# Fitting a nanobody to a charged patch on a PhoH-like protein

This site on a bacterial PhoH-like protein mixes long, basic side chains with acidic ones and a small hydrophobic patch. A binder must cover the nonpolar surface while leaving each nearby charge either a partner or access to water.

Target sequence: MTRMPIVTPRTENQRRYVEAIDKHPLVFGVGPAGTGKTYLAVVMAIQALRAGRCKRLVITRPVVEAGERLGFLPGDVQAKLNPYMRPIYDALFDLLDFEEVQRLEETGVIEVAPLAFMRGRTLAHSFAILDEGQNTSLPQMKMFLTRLGEGSRMVVTGDPSQNDLDGGVRSGLNDAVARLRGYDGIGVVEFDAKDIVRHPLVERIVRAYEAPAREPREGREGREGREARDDDRRERR

Starting nanobody (VHH): EVQLVESGGGVVQPGGSLRLSCVASRITDSLSVMAWYRQTPGNQRDWLATIISDDFLNYADSVKGRFTVSRDNAKNTVYLQMNSLRPEDTALYYCRDPITGYWGQGTLVTVSS

The two are predicted to dock like this:
């Protein structure tokens, strides 16, 4: 018996996101890291695959140097070894055992690949996830969205505040959300800091490290605003 | 429930051709995904080819150009056409539903002079 991933949204925005993914052929999940936007998309994709609602899962992200690094490694193995792809594999291995991931990737049912590999393809009967959408150019985002084929759906995740593009290059994520919000068949769900779920001990650790070094004399210190990044997968119930 | 039955194996000379069939007892719509594998004695089963709807056919490098996978939805059947057969293609051939992991029973192909 294969493990069926369980959708467990922890916040109201996470619930709305899961509902939007279930309802619309295209969904944007935008907001800060640690809100579960990529993880929940992967959970929904695996559920759709096992239920027969799609035949293939495609997970991609922009990786400016992916082609150069992939030239140093064998093609079929390269995504697993690419440090830009490792967080995607971490999510897959949290949900599926090793042999299951091996089987699905070997057969081509799951594809994890840099965004450049999507050019010229039509993604039919697929659940497609574009991660780190803030790091796309406008043409890259358009290229991805126009790969949508028969019987498919797409989820784009990203954090508008974490743009790694060179100066002067506008984010494709922000542009696409602005153009497409409000159309039938397109969902936009925005997360904020309240959707970040931290282990209570991590929060205490962060507070302890935000305090200034204690001084023996005149040491009374106000706290500075400080936050930690976390991986919400560690807080499964 | 899905049951997979392979057929079409047999003995063939090097350079010959053979077509294998895999019949699925239950396919609820056209969304079935099917893969072919083979196994030689003492070795793991090796993936050969996958058919995912009309949009995606995928082949292992070892058989690309010689083997072709196809489907007849009216018969709930997936085929593996094997051309230019070599003695090293001698194996037990399986179909597999890669989503569920379920295997067929296998059909033996022997390539020998």
């Amino acid at each position: 018996m294969t493990r069926m991933p369980i959708v467990t949204p922890r916040t109201e925005n996470q619930r709305r996101y899961v509902e939007a993914i279930d309802k619309h052929p295209l969904v944007f999940g935008v907001g800060p890291a640690g809100t579960g936007k990529t993880y929940l998309a992967v959970v929904m994709a695996i559920q759709a695959l096992r239920a027969g609602r799609c035949k293939r899962l495609v997970i991609t992200r922009p990786v400016v140097e992916a082609g150069e690094r992939l030239g140093f490694l064998p093609g079929d193995v390269q995504a697993k070894l690419n440090p830009y792809m490792r967080p995607i594999y971490d999510a897959l291995f949290d949900l599926l055992d090793f042999e299951e991931v091996q089987r699905l990737e070997e057969t081509g049912v799951i594809e994890v690949a840099p965004l450049a590999f999507m050019r010229g393809r039509t993604l039919a009967h697929s659940f497609a996830i574009l991660d780190e959408g803030q790091n796309t150019s406008l043409p890259q985002m358009k290229m991805f969205l126009t790969r949508l084929g028969e019987g498919s759906r797409m989820v784009v995740t990203g954090d508008p505040s974490q743009n790694d593009l060179d100066g002067g290059v506008r984010s494709g994520l922000n542009d696409a959300v602005a153009r497409l919000r409000g159309y039938d068949g397109i969902g936009v769900v925005e997360f904020d800091a309240k959707d970040i779920v931290r282990h209570p001990l991590v929060e205490r650790i962060v507070r302890a490290y935000e305090a200034p070094a204690r001084e023996p004399r005149e040491g009374r210190e106000g706290r500075e605003g400080r936050e930690a990044r976390d991986d919400d997968r560690r807080e499964r119930r | 429930e899905v049951q997979l039955v392979e057929s079409g194996g047999g003995v063939v000379q090097p350079g010959g051709s053979l077509r294998l069939s895999c019949v699925a007892s239950r396919i609820t719509d056209s969304l079935s995904v099917m893969a072919w594998y083979r196994q030689t004695p003492g070795n793991q089963r090796d993936w050969l080819a996958t058919i995912i709807s009309d949009d995606f056919l995928n082949y292992a490098d070892s058989v690309k150009g010689r083997f072709t996978v196809s489907r007849d939805n009216a018969k709930n059947t997936v085929y593996l056409q094997m051309n230019s057969l070599r003695p090293e293609d001698t194996a037990l051939y399986y179909c597999r539903d890669p989503i569920t992991g379920y295997w067929g029973q296998g059909t033996l192909v022997t390539v020998s002079s």

All structures and binding changes here come from computational prediction, not laboratory measurement. Residues are numbered sequentially along each chain, not by an antibody scheme.

In the starting model, the binder's CDR1 and CDR2 loops lie against target K55, R56 and H125, while CDR3 meets target L49, R103, T107 and V109. Binder Y37, W47 and T50 gather around target E106 and T107. This design is the first running best.

## 1. I52L/D55G/I99L

Binder I52 rests against target K55 and R56, binder I99 touches target L49, and binder D55 has no steady partner. The candidate ranks far worse and is dropped. It cannot be placed reliably on the target. Leucine branches differently from isoleucine and glycine loosens loops, so any of the three substitutions could be responsible.

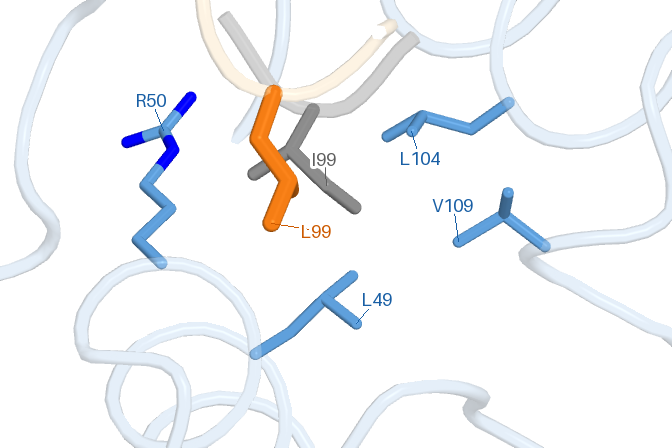
I99L on the earlier pose, with the old side chain gray, the new one orange, and target L49, R50, L104 and V109 blue. Here and below, any dashes link polar atoms that lie close in one sampled model; the text follows the consensus of the predictions, so the two can differ.

## 2. A35T

Binder A35 only grazes target T107. Threonine here brings a large predicted loss, so alanine stays. No dependable pose emerges, but there may be too little room for a branched side chain.

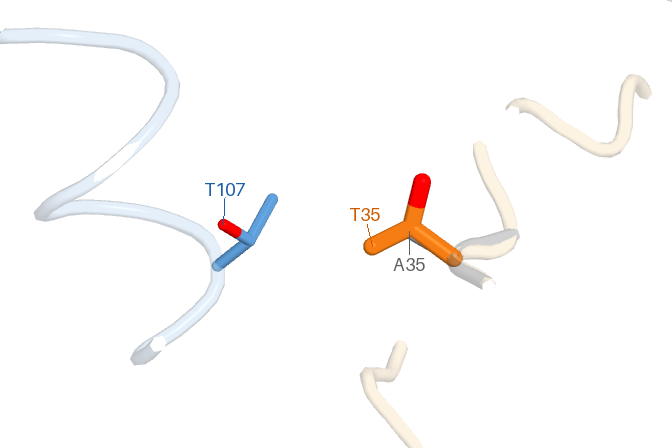
A35T on the earlier pose, beside target T107.

## 3. I99Y

This substitution puts an aromatic ring where binder I99 meets target L49. The calculation strongly disfavors it, and isoleucine remains. The new contacts are uncertain; tyrosine is plausibly too bulky or polar for this aliphatic spot.

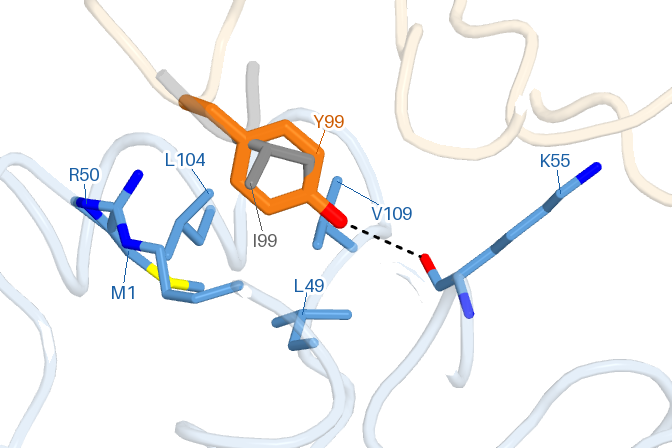
I99Y with target residues including L49, R50, L104 and V109.

## 4. S53Q

Binder S53, in CDR2, brushes target H125. With glutamine, the nanobody is predicted to bind much more weakly, and serine is kept. The binding geometry is unresolved, and so faint an original contact does not explain the loss.

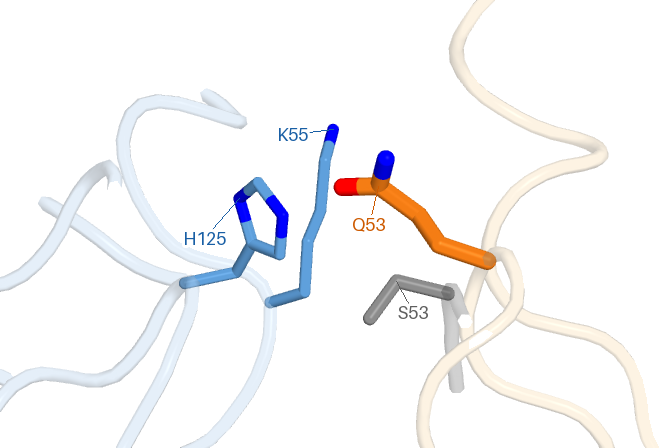
S53Q with target K55 and H125.

## 5. S30G/D55A/F56K

Binder S30 lightly touches target K55, binder D55 lacks a stable contact, and binder F56 lies against target R56. A large predicted loss leaves the running best unchanged. No convincing complex results. Repulsion between the new lysine and the target arginine is one possibility, though its effect is not isolated.

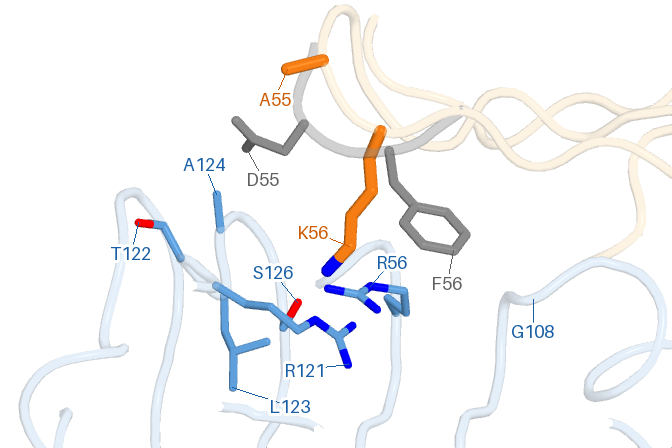
F56K and D55A on the earlier pose, with target residues including R56, G108 and R121.

## 6. L31P

In CDR1, binder L31 leans on target K55 and H125. Proline ranks far worse and is discarded. Its contacts cannot be assigned with confidence, but proline restricts the backbone and removes an amide hydrogen, which may distort the loop.

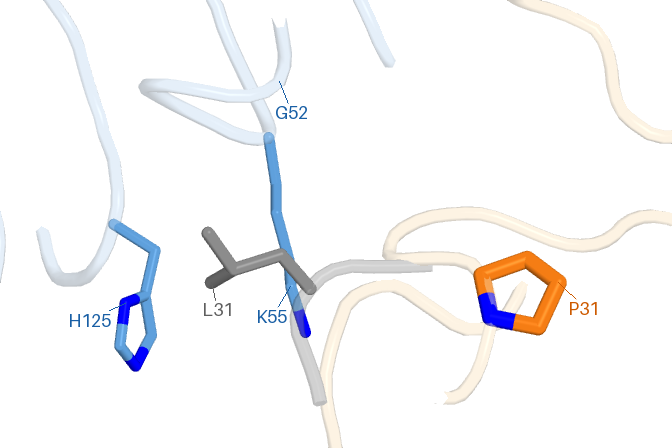
L31P on the earlier pose, near target G52, K55 and H125.

## 7. P98V/I99M/G101D

Binder P98 sits on target T107 and V109, and its backbone hydrogen-bonds to target R103. Binder I99 contacts target L49, while binder G101 skims target R103. The set is heavily disfavored by the calculation and is not retained. The pose is unreliable; a reshaped CDR3 could be the cause, but no single substitution can be blamed.

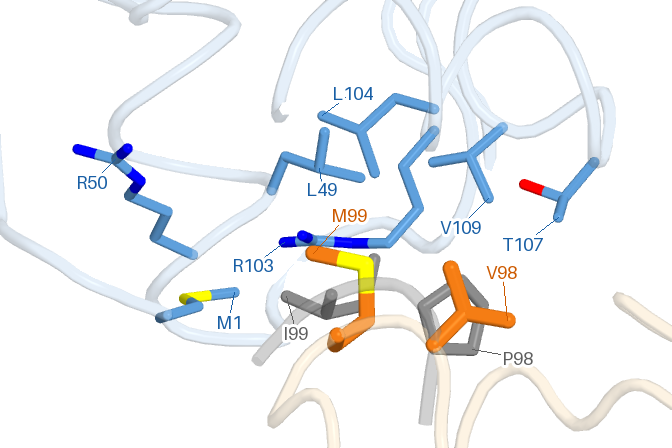
I99M and P98V with target residues including L49, R103, T107 and V109.

## 8. I52V/S53Q/F56A

Binder I52 and F56 both touch target R56, with the isoleucine also reaching target K55, and binder S53 just meets target H125. Predicted binding is much weaker, so the starting design stands. The model finds no firm placement. Smaller side chains may sacrifice packing, although S53Q already ranks far worse alone.

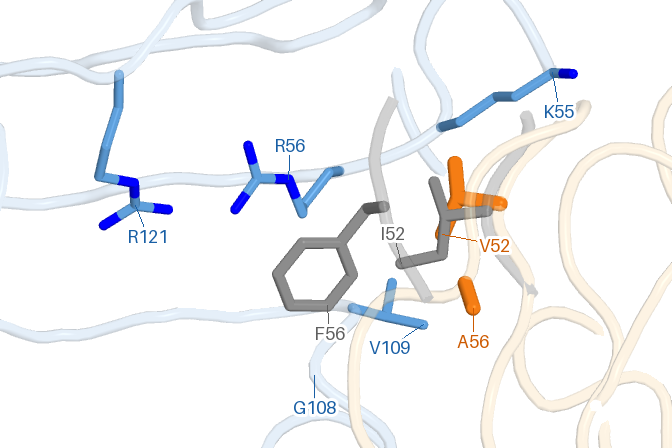
I52V and F56A on the earlier pose, with target residues including K55 and R56.

## 9. P98E

Glutamate replaces the binder proline that covers target T107 and V109 and hydrogen-bonds to target R103. The result is a large predicted loss, and proline stays. No trustworthy contacts can be read. Any attraction to target R103 apparently fails to replace the ring's packing and rigidity.

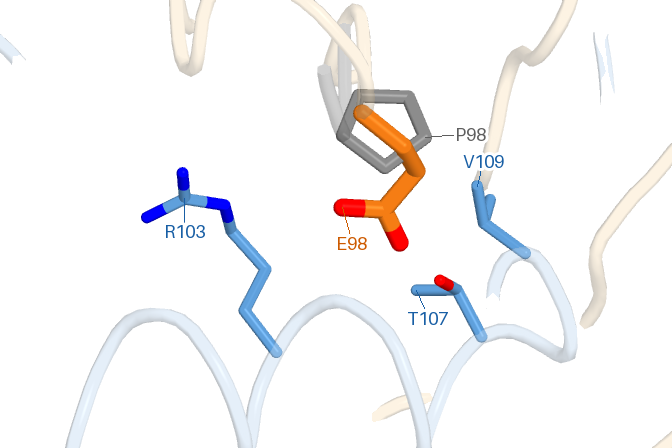
P98E on the earlier pose, with target R103, T107 and V109.

## 10. D55G/L57A/P98L

Binder D55 and L57 make no lasting target contact, whereas binder P98 engages target R103, T107 and V109. This candidate ranks far below the running best and is set aside. Its position on the target is uncertain. Losing proline is a plausible cause, though the CDR2 substitutions may contribute.

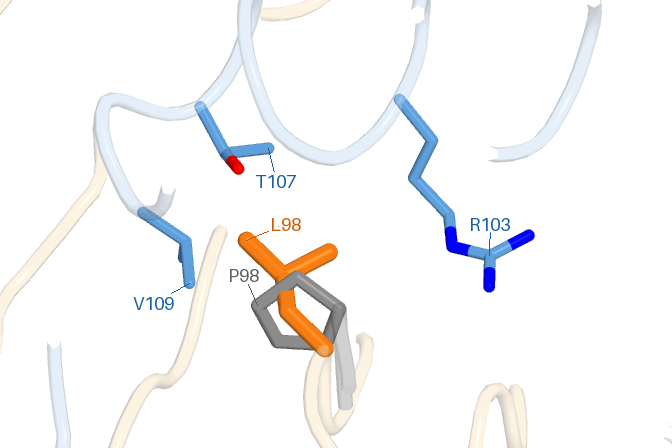
P98L on the earlier pose, beside target R103, T107 and V109.

## 11. F56E

The ring of binder F56 rests on target R56, and glutamate takes its place. The substitution gives a predicted gain, and this candidate becomes the running best. Binder E56 still lies against target R56 and now forms a salt bridge with it. Charge pairing probably suits this arginine better than aromatic contact does.

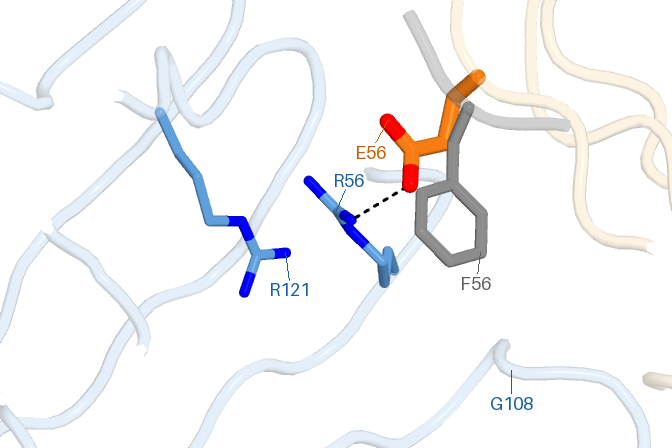
F56E with target R56, G108 and R121.

## 12. I52D

With binder E56 in place, aspartate replaces binder I52, which contacts target K55 and R56. The calculation strongly disfavors the candidate, so isoleucine is retained. There is no reliable pose to inspect. Position 52 may need to cover the hydrocarbon stems of those basic residues, which a short carboxylate would do poorly.

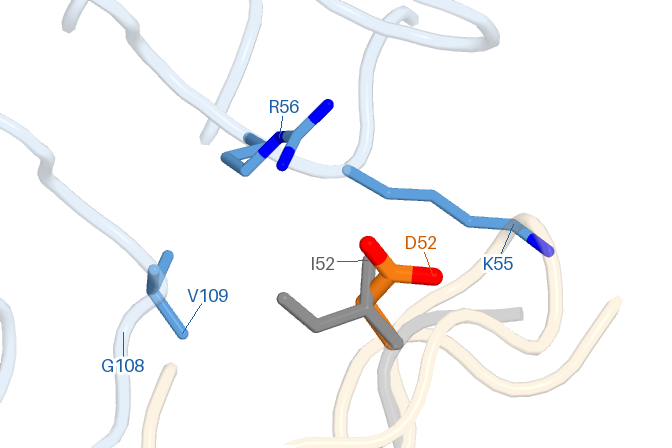
I52D on the earlier pose, with target K55, R56, G108 and V109.

## 13. P98L

Leucine now replaces binder P98, the partner of target R103, T107 and V109, as the only change to the running best. The nanobody is predicted to bind far more weakly, and the substitution is dropped. Its placement is again doubtful. Since both charged and hydrophobic replacements lose on their own, proline's shape and backbone constraint probably matter.

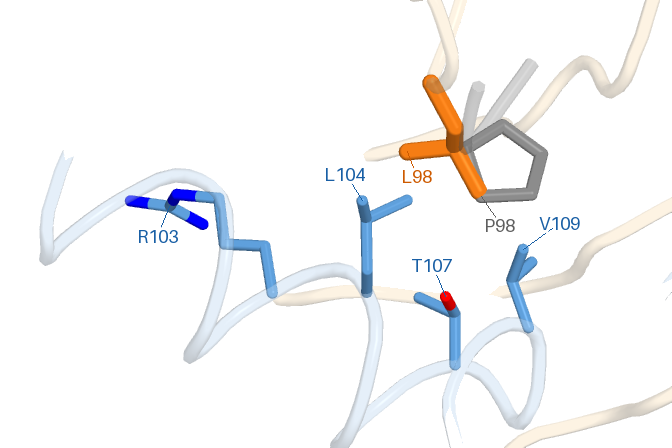
P98L with target R103, L104, T107 and V109.

## 14. L31I/T100F/Y102R

In the running best, binder L31 touches target G52, R53 and K55. Binder T100 grazes target R103, and binder Y102 has no steady partner. The candidate ranks better, and all three substitutions carry forward. Binder F100 now lies against target R50, while binder I31 and R102 make no consistent target contact. The ring's contact with arginine may explain the gain, but no candidate tests it alone.

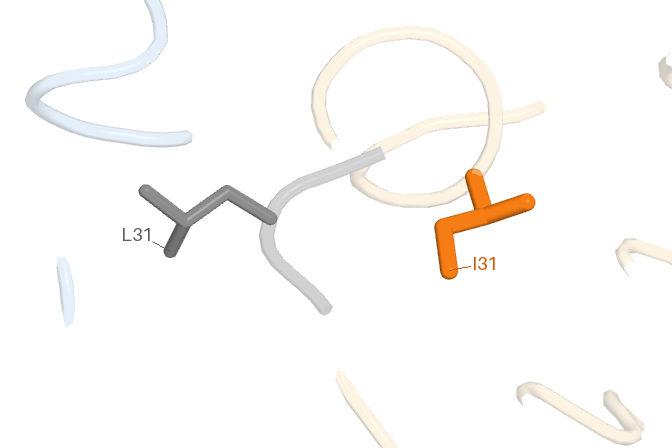
L31I with the old binder laid onto the new pose and no target residue near enough to draw.

## What this target wants from a binder

The overall best design carries L31I/F56E/T100F/Y102R. It ranks far better than the start, and its interface is predicted with confidence.

Final sequence: EVQLVESGGGVVQPGGSLRLSCVASRITDSISVMAWYRQTPGNQRDWLATIISDDELNYADSVKGRFTVSRDNAKNTVYLQMNSLRPEDTALYYCRDPIFGRWGQGTLVTVSS

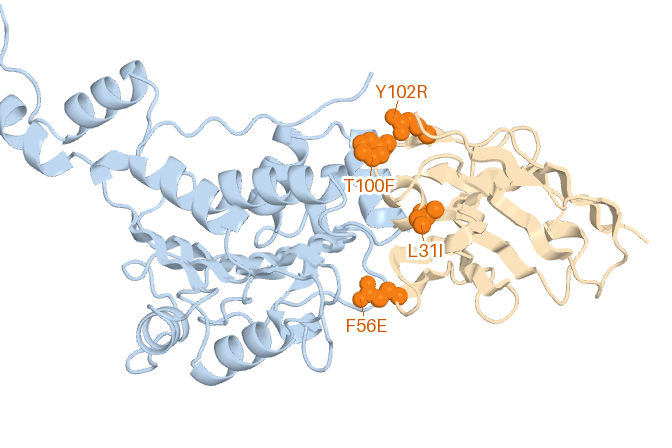
The final complex, with the target pale blue, the binder pale orange and side chains that differ from the start as orange spheres.

In CDR3, the predictions favor proline at binder position 98, over target T107 and V109, and isoleucine at 99, against target L49 and R50. Both hydrogen-bond to target R103 through their backbones. Phenylalanine at binder position 100 is favored as part of a combination.

Around target K55 and R56, they favor isoleucine at binder position 52 for packing and glutamate at 56 for the salt bridge. The model also keeps hydrogen bonds from binder Y37 to target E106 and from binder T50 to the backbone of target T107, with binder W47 packed alongside. Binder R96 pairs with target E99, despite lying near target R103. These four binder positions are never varied, so their preferences remain untested.

The predictions disfavor replacing binder P98 or introducing proline at 31, threonine at 35, glutamine at 53 or tyrosine at 99. They also disfavor aspartate at 52: a nearby positive charge is not enough reason to trade a packing side chain for an acid.